User: A histidine sits on a loop at the binding site of my target, a bacterial cupin domain-containing protein, and I have a nanobody design for that site.

The target is: MTGDRFDRVNINDAVRSPTCAHGGFGTIEFARLLDHDDVDGECNFVDLAVVPPGASIGRHRHGPDEEEYYLVLDGSGTMRRDGVEFRVRAGDLIRNAPRGEHALDNDGDTPIRLFVFEVRVTPAAAAQ

The starting nanobody is: QVQLVESGGGLVQPGGSLRLSCAASRSLSGIYRVGWYRQAPGKERESVASHYEDGSTFYADSVKGRFTISRDNAKNTVYLQMNSLKPEDTAVYYCTTDRRGPFGGSWGQGTQVTVSS

How should I read the outcomes of mutating it?

Reply: Every structure and every change in binding here is computed, not measured. Each variant is compared with the current lead, initially your starting nanobody.

User: What does Y to E at position 52 do?

Reply: In CDR2, Y52 lies against target H62, G63 and P64 and hydrogen-bonds to the backbone of R61 and H62. Predicted binding is much weaker, with no reliable pose. Glutamate probably cannot cover this loop as a ring does.

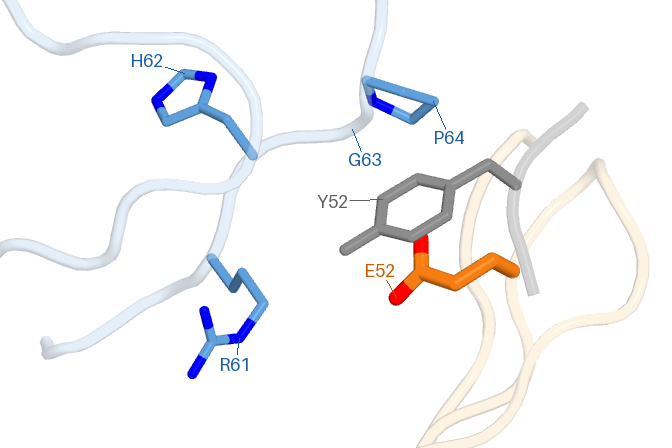
Y to E at position 52 is shown with the old side chain gray, the new one orange, and target R61, H62, G63 and P64 blue. Here and below, any dashes link polar atoms that lie close in one sampled model; the text counts only contacts that most of the models share.

User: And F to D at position 103?

Reply: F103, in CDR3, rests on target F30 and R32. The variant has weaker predicted binding and no dependable placement, suggesting that a small charged group cannot replace the aromatic contact.

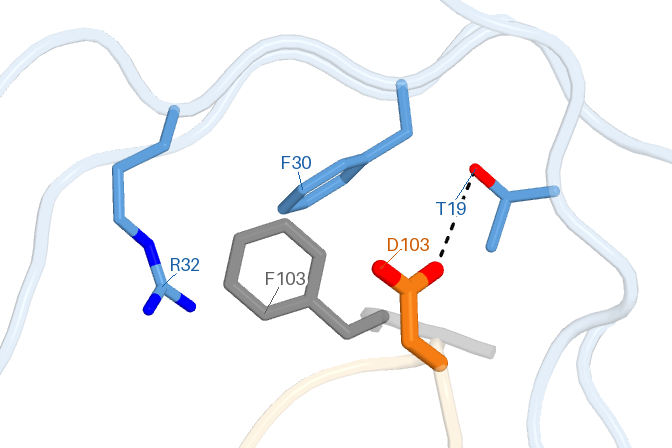
F to D at position 103 appears with target T19, F30 and R32.

User: What about R to E at position 33, F to W at 103 and G to A at 104?

Reply: R33, in CDR1, grazes target R61, F103 meets target F30 and R32, and the G104 backbone hydrogen-bonds to target T19. Together these make predicted binding much weaker. The pose is uncertain, and no single mutation can be blamed.

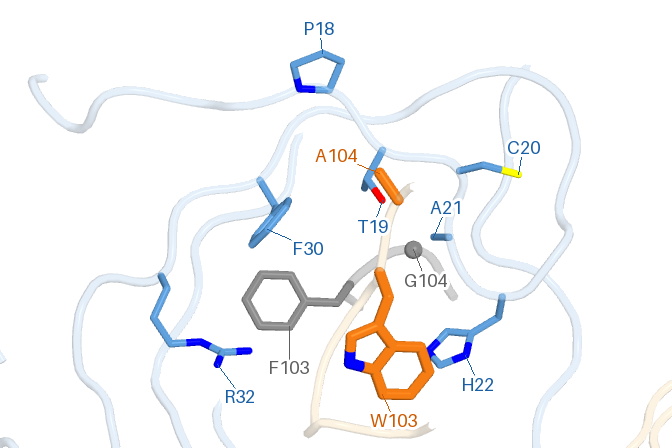
F to W at position 103 and G to A at 104 appear with target T19, H22, F30 and R32.

User: G to W at position 104, alone?

Reply: This replaces the glycine bonded to target T19, and predicted binding is weaker. No clear pose emerges; the loop may lack room for so large a ring.

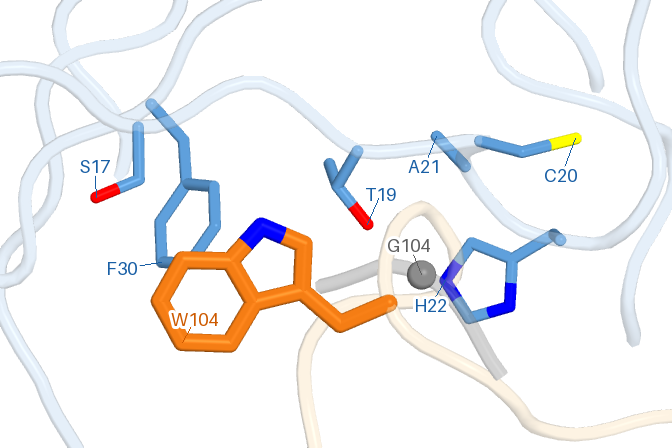
G to W at position 104 is laid onto the earlier pose, near target T19, C20 and H22.

User: How about D to Q at position 98 with F to W at 103?

Reply: D98, in CDR3, leans on target H22, and F103 on target F30 and R32. Predicted binding comes out far weaker. Without a trustworthy pose, the cause stays open.

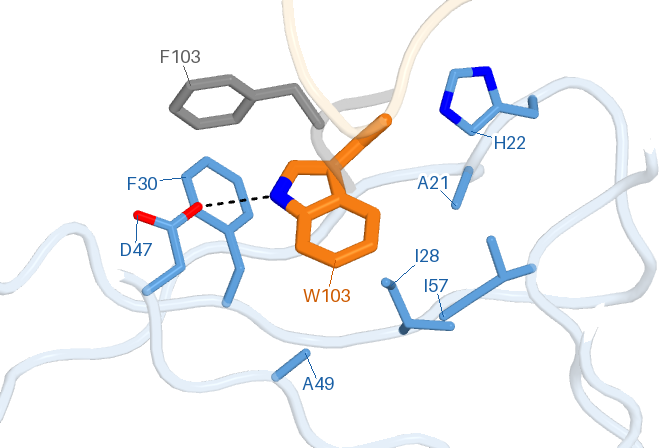
F to W at position 103 is drawn among target H22, I28, F30 and D47.

User: Y to L at position 32 with P to M at 102?

Reply: Y32, in CDR1, hydrogen-bonds to target D65, E66 and the G63 backbone, while P102 sits against target F45 and D47. The pair gives much weaker predicted binding and no settled pose. Losing the tyrosine hydroxyl or the proline's rigidity could each contribute.

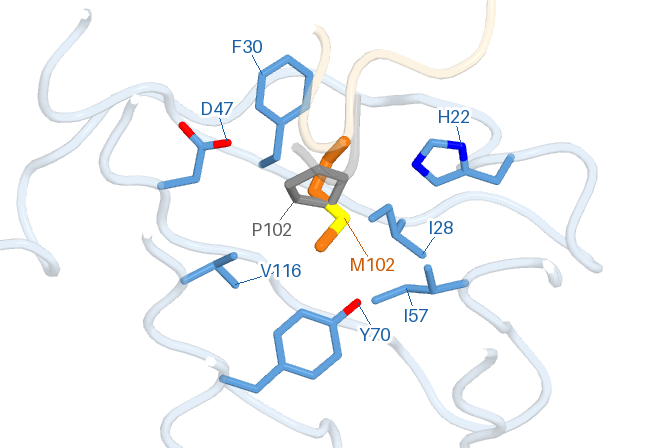
P to M at position 102 appears with target H22, F30 and D47.

User: What of Y to G at position 52, G to L at 101 and F to Y at 103?

Reply: Y52 covers target H62 through P64, the G101 backbone bonds to target H22, and F103 touches target F30 and R32. Predicted binding is far weaker, and the placement is unreliable. Stripping away the ring at 52 is one plausible cause, though it is not isolated.

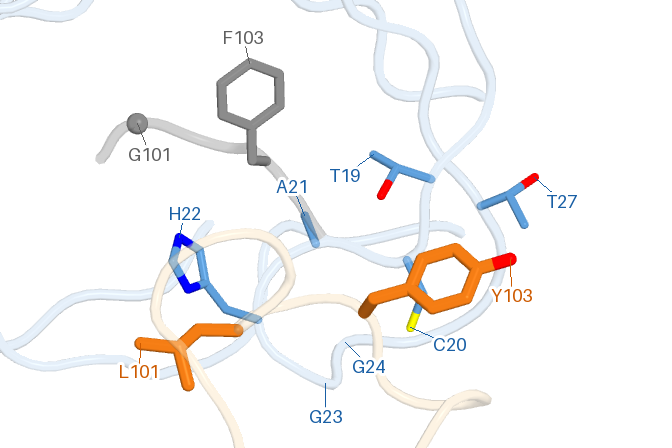
F to Y at position 103 and G to L at 101 are laid onto the earlier pose, near target T19, H22 and G23.

User: And G to W at position 105?

Reply: G105, in CDR3, only brushes target C20 and H22. With tryptophan, predicted binding is much weaker and the pose unresolved. The loop may need glycine's small size or flexibility.

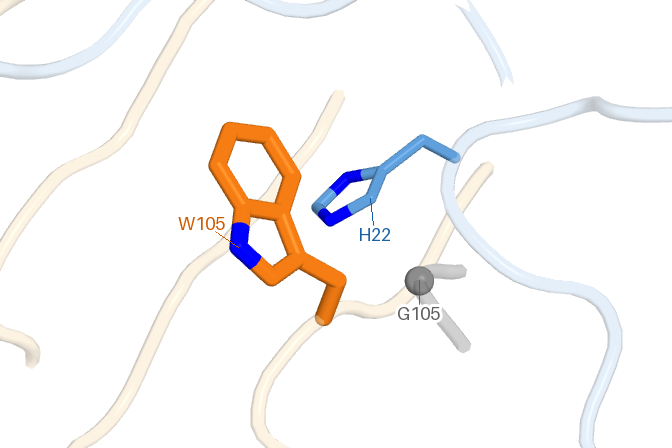
G to W at position 105 is shown beside target H22.

User: What about P to D at position 102 with F to W at 103?

Reply: P102 contacts target F45 and D47, and F103 target F30 and R32. Predicted binding is stronger, and this variant becomes the current lead. D102 hardly touches the target, but W103 nestles among target I28, F30, A49, I57 and V116, hydrogen-bonds to D47 and pairs backbones with H22. Elsewhere, binder E46 gains a salt bridge to target R59, while binder Y32 and Y52 lose some hydrogen bonds.

An indole seems suited to a hydrophobic pocket with an acid to accept its NH. Yet W103 also appears in much weaker variants that keep P102, so its benefit may depend on its neighbours.

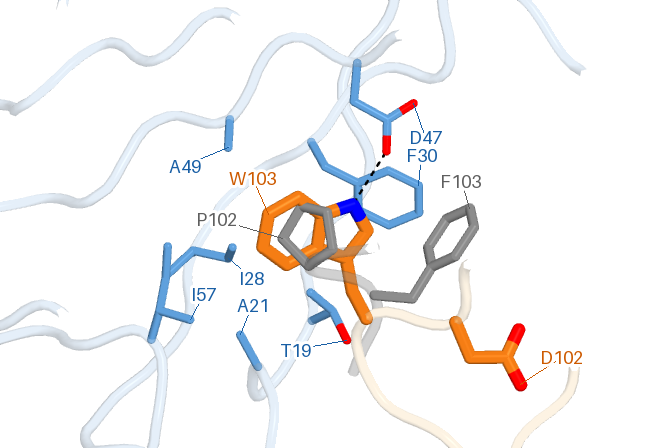
F to W at position 103 and P to D at 102 appear with target I28, F30, D47, A49 and I57.

User: What does R to Q at position 99 do?

Reply: Binder R99, in CDR3, has no consistent target contact in the current lead. The mutation makes predicted binding stronger and is carried forward. Q99 has no steady partner either, though binder W103 now reaches target T19, and binder E44 rests on target R59 as the E46 bridge disappears. Removing a positive charge may help, since R99 lies near target R32 in the starting design, but the contacts do not establish that.

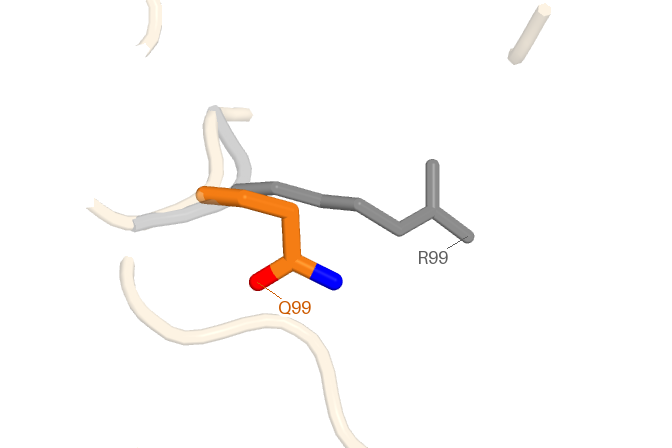
R to Q at position 99 is shown with no target residue close enough to draw.

User: Y to F at position 32, G to Y at 101 and W to F at 103?

Reply: Y32 bonds to target D65 and E66, the G101 backbone now bonds to target R32, and W103 fills the pocket. Much weaker predicted binding results, with no credible pose. Both phenylalanines lack the hydrogen-bond donors they replace, and tyrosine may crowd the loop, but these effects cannot be separated.

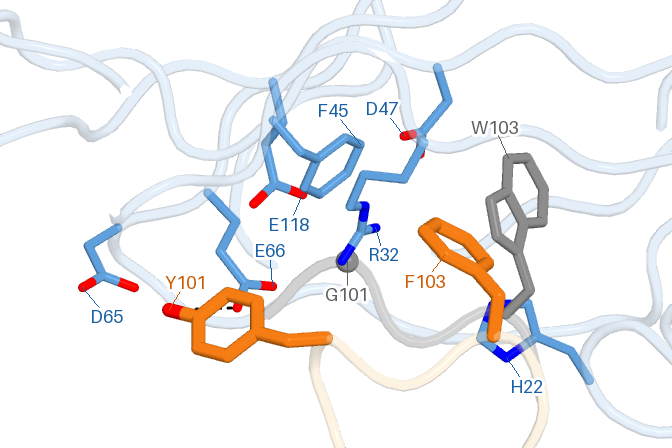
W to F at position 103 and G to Y at 101 appear with target H22, R32, F45 and D47.

User: How about F to L at position 58?

Reply: F58, in CDR2, lies against target R61. Predicted binding is about the same, so the current lead stays. Leucine keeps that contact and also reaches the target's R99, suggesting that an aromatic ring is optional here.

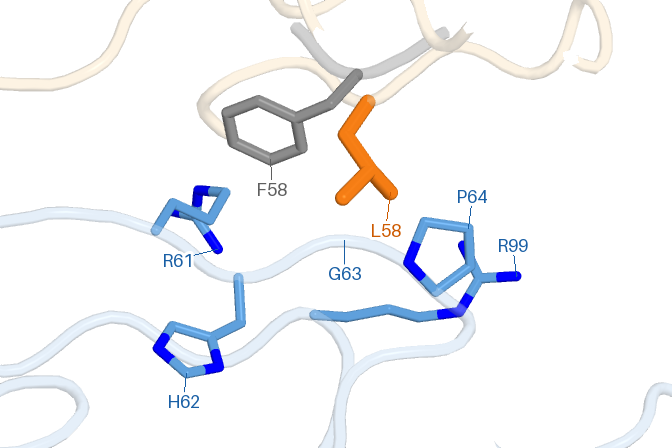
F to L at position 58 is drawn with target R61, P64 and R99.

User: And Y to W at position 52 with F to Y at 58?

Reply: Y52 now rests on target G63 and P64, and F58 on target R61. Predicted binding is essentially unchanged, and neither mutation is kept. W52 adds contact with target H62 and Y58 hydrogen-bonds to target R61, but binder R33 loses a salt bridge to target E66. Gains and loss may cancel.

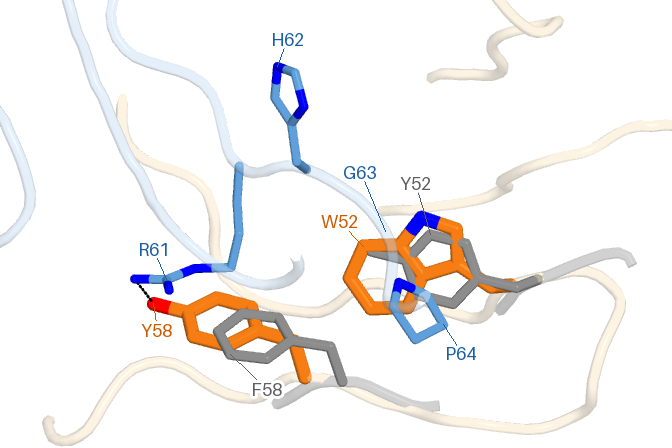
Y to W at position 52 and F to Y at 58 appear along target R61 through P64.

User: What about D to R at position 98?

Reply: D98 has no lasting target contact in the current lead. Predicted binding becomes far weaker. The nanobody adopts a different pose, with R98 against target F25 and bonded to the backbone of target G54. The added positive charge may be incompatible with the previous arrangement.

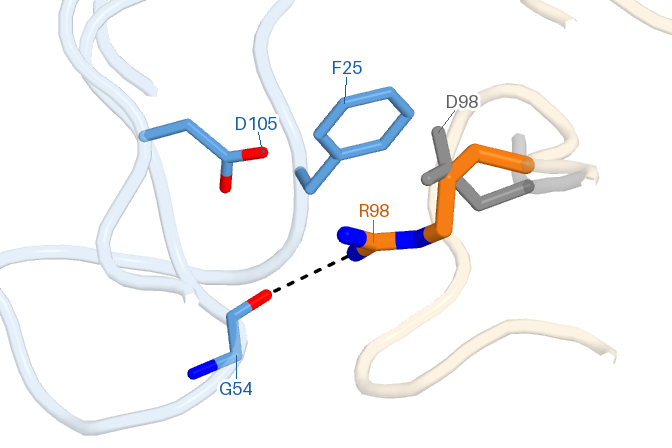
D to R at position 98 is shown with the old binder laid onto the new pose, near target F25, G54 and D105.

User: R to Y at position 33 with R to H at 100?

Reply: R33 forms a salt bridge with target E66, and R100, in CDR3, with target D65. This variant's predicted binding is much weaker. Y33 finds no steady partner, while H100 touches target N44 and hydrogen-bonds to E66. That probably falls short of replacing the positive charges at this acidic patch.

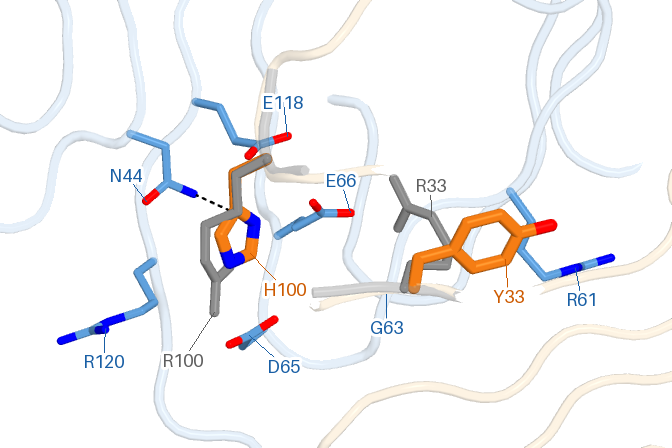
R to H at position 100 and R to Y at 33 appear with target N44, D65 and E66.

User: What of R to E at position 33, D to R at 98 and G to A at 104?

Reply: R33 pairs with target E66, D98 has no regular partner, and G104 skims target T19, C20 and H22. Predicted binding is stronger, and all three mutations enter the current lead. R98 takes over the bridge to target E66, while E33 and A104 make only glancing contact. Binder Y37 gains a hydrogen bond to the target R61 backbone.

Since R98 alone fares so poorly, a likely reading is that positions 33 and 98 swap charges, leaving one arginine of the pair to serve E66. A contribution from A104 cannot be excluded.

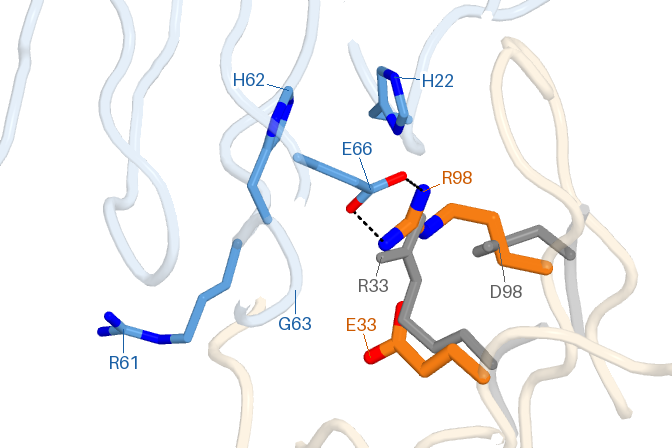
R to E at position 33 and D to R at 98 appear with target H22, R61 and E66.

User: Y to K at position 32, S to I at 56 and A to Y at 104?

Reply: Y32 lies on target G63, D65 and E66 and hydrogen-bonds to D65. S56, in CDR2, grazes target P64, and A104 target T19 and C20. Predicted binding is far weaker. This is despite K32 bridging to target D65 and E66, I56 meeting P64 and Y104 meeting T19. W103 loses its packing against target T19 and H22, so bulk at 104 may disturb it, though the missing ring at 32 could also matter.

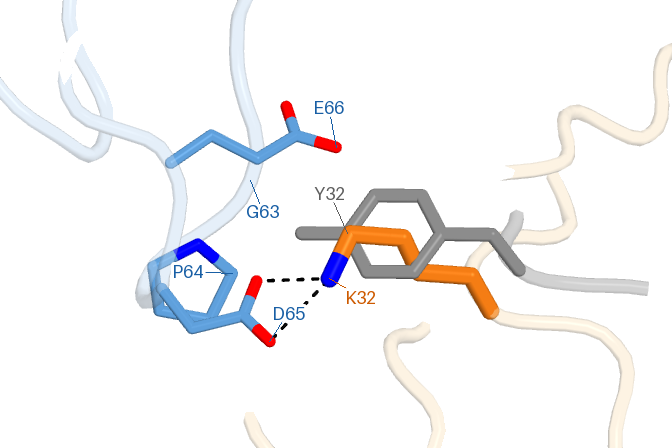
Y to K at position 32 is drawn with target G63, P64, D65 and E66.

User: And D to N at position 102?

Reply: D102 only brushes target H22. Predicted binding is weaker with asparagine, so aspartate stays. N102 makes the same faint contact, leaving the difference unexplained, although the negative charge may matter.

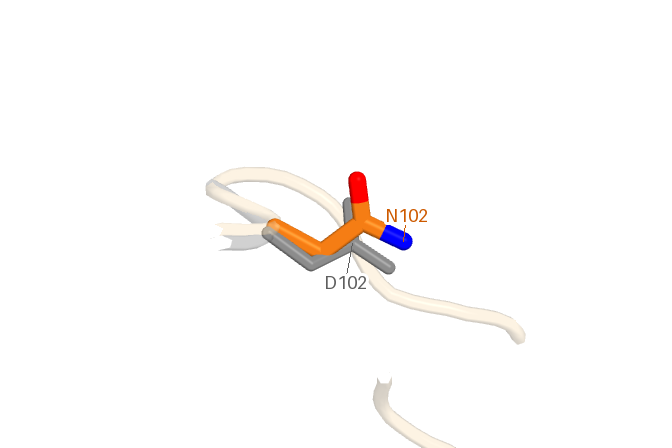
D to N at position 102 is shown with no target residue near enough to draw.

User: Which design is best overall, and what does this target want?

Reply: The best is the current lead, with much stronger predicted binding than the start and a confidently modelled interface. It carries R to E at position 33, D to R at 98, R to Q at 99, P to D at 102, F to W at 103 and G to A at 104.

Its sequence is: QVQLVESGGGLVQPGGSLRLSCAASRSLSGIYEVGWYRQAPGKERESVASHYEDGSTFYADSVKGRFTISRDNAKNTVYLQMNSLKPEDTAVYYCTTRQRGDWAGSWGQGTQVTVSS

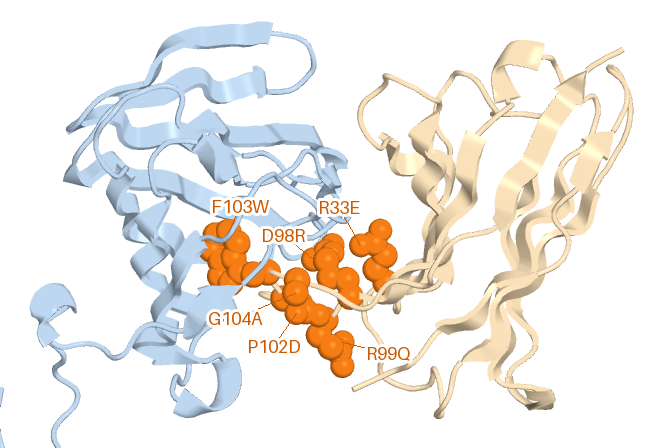
The whole final complex shows the target pale blue and the binder pale orange, with side chains that differ from the start as orange spheres.

The predictions favor tryptophan at binder position 103, filling the hydrophobic pocket around target F30 and bonding to D47 and the H22 backbone, accompanied by aspartate at 102 and neutral glutamine at 99. At the target's acidic D65 and E66, they favor tyrosine at 32, arginine at 100, and arginine at 98 paired with glutamate at 33. An aromatic ring at 52 covers target G63 and P64, while 58 accepts leucine or an aromatic residue against target R61. The binder's framework adds Y37, bonded to the target R61 backbone, and E44, bridged to target R80.

The predictions disfavor acids at 52 or 103, arginines at both 33 and 98, and bulky residues at 104 or 105. Enlarging G101 or removing the arginines facing the acidic patch also looks unfavorable, though that evidence comes only from combined mutations.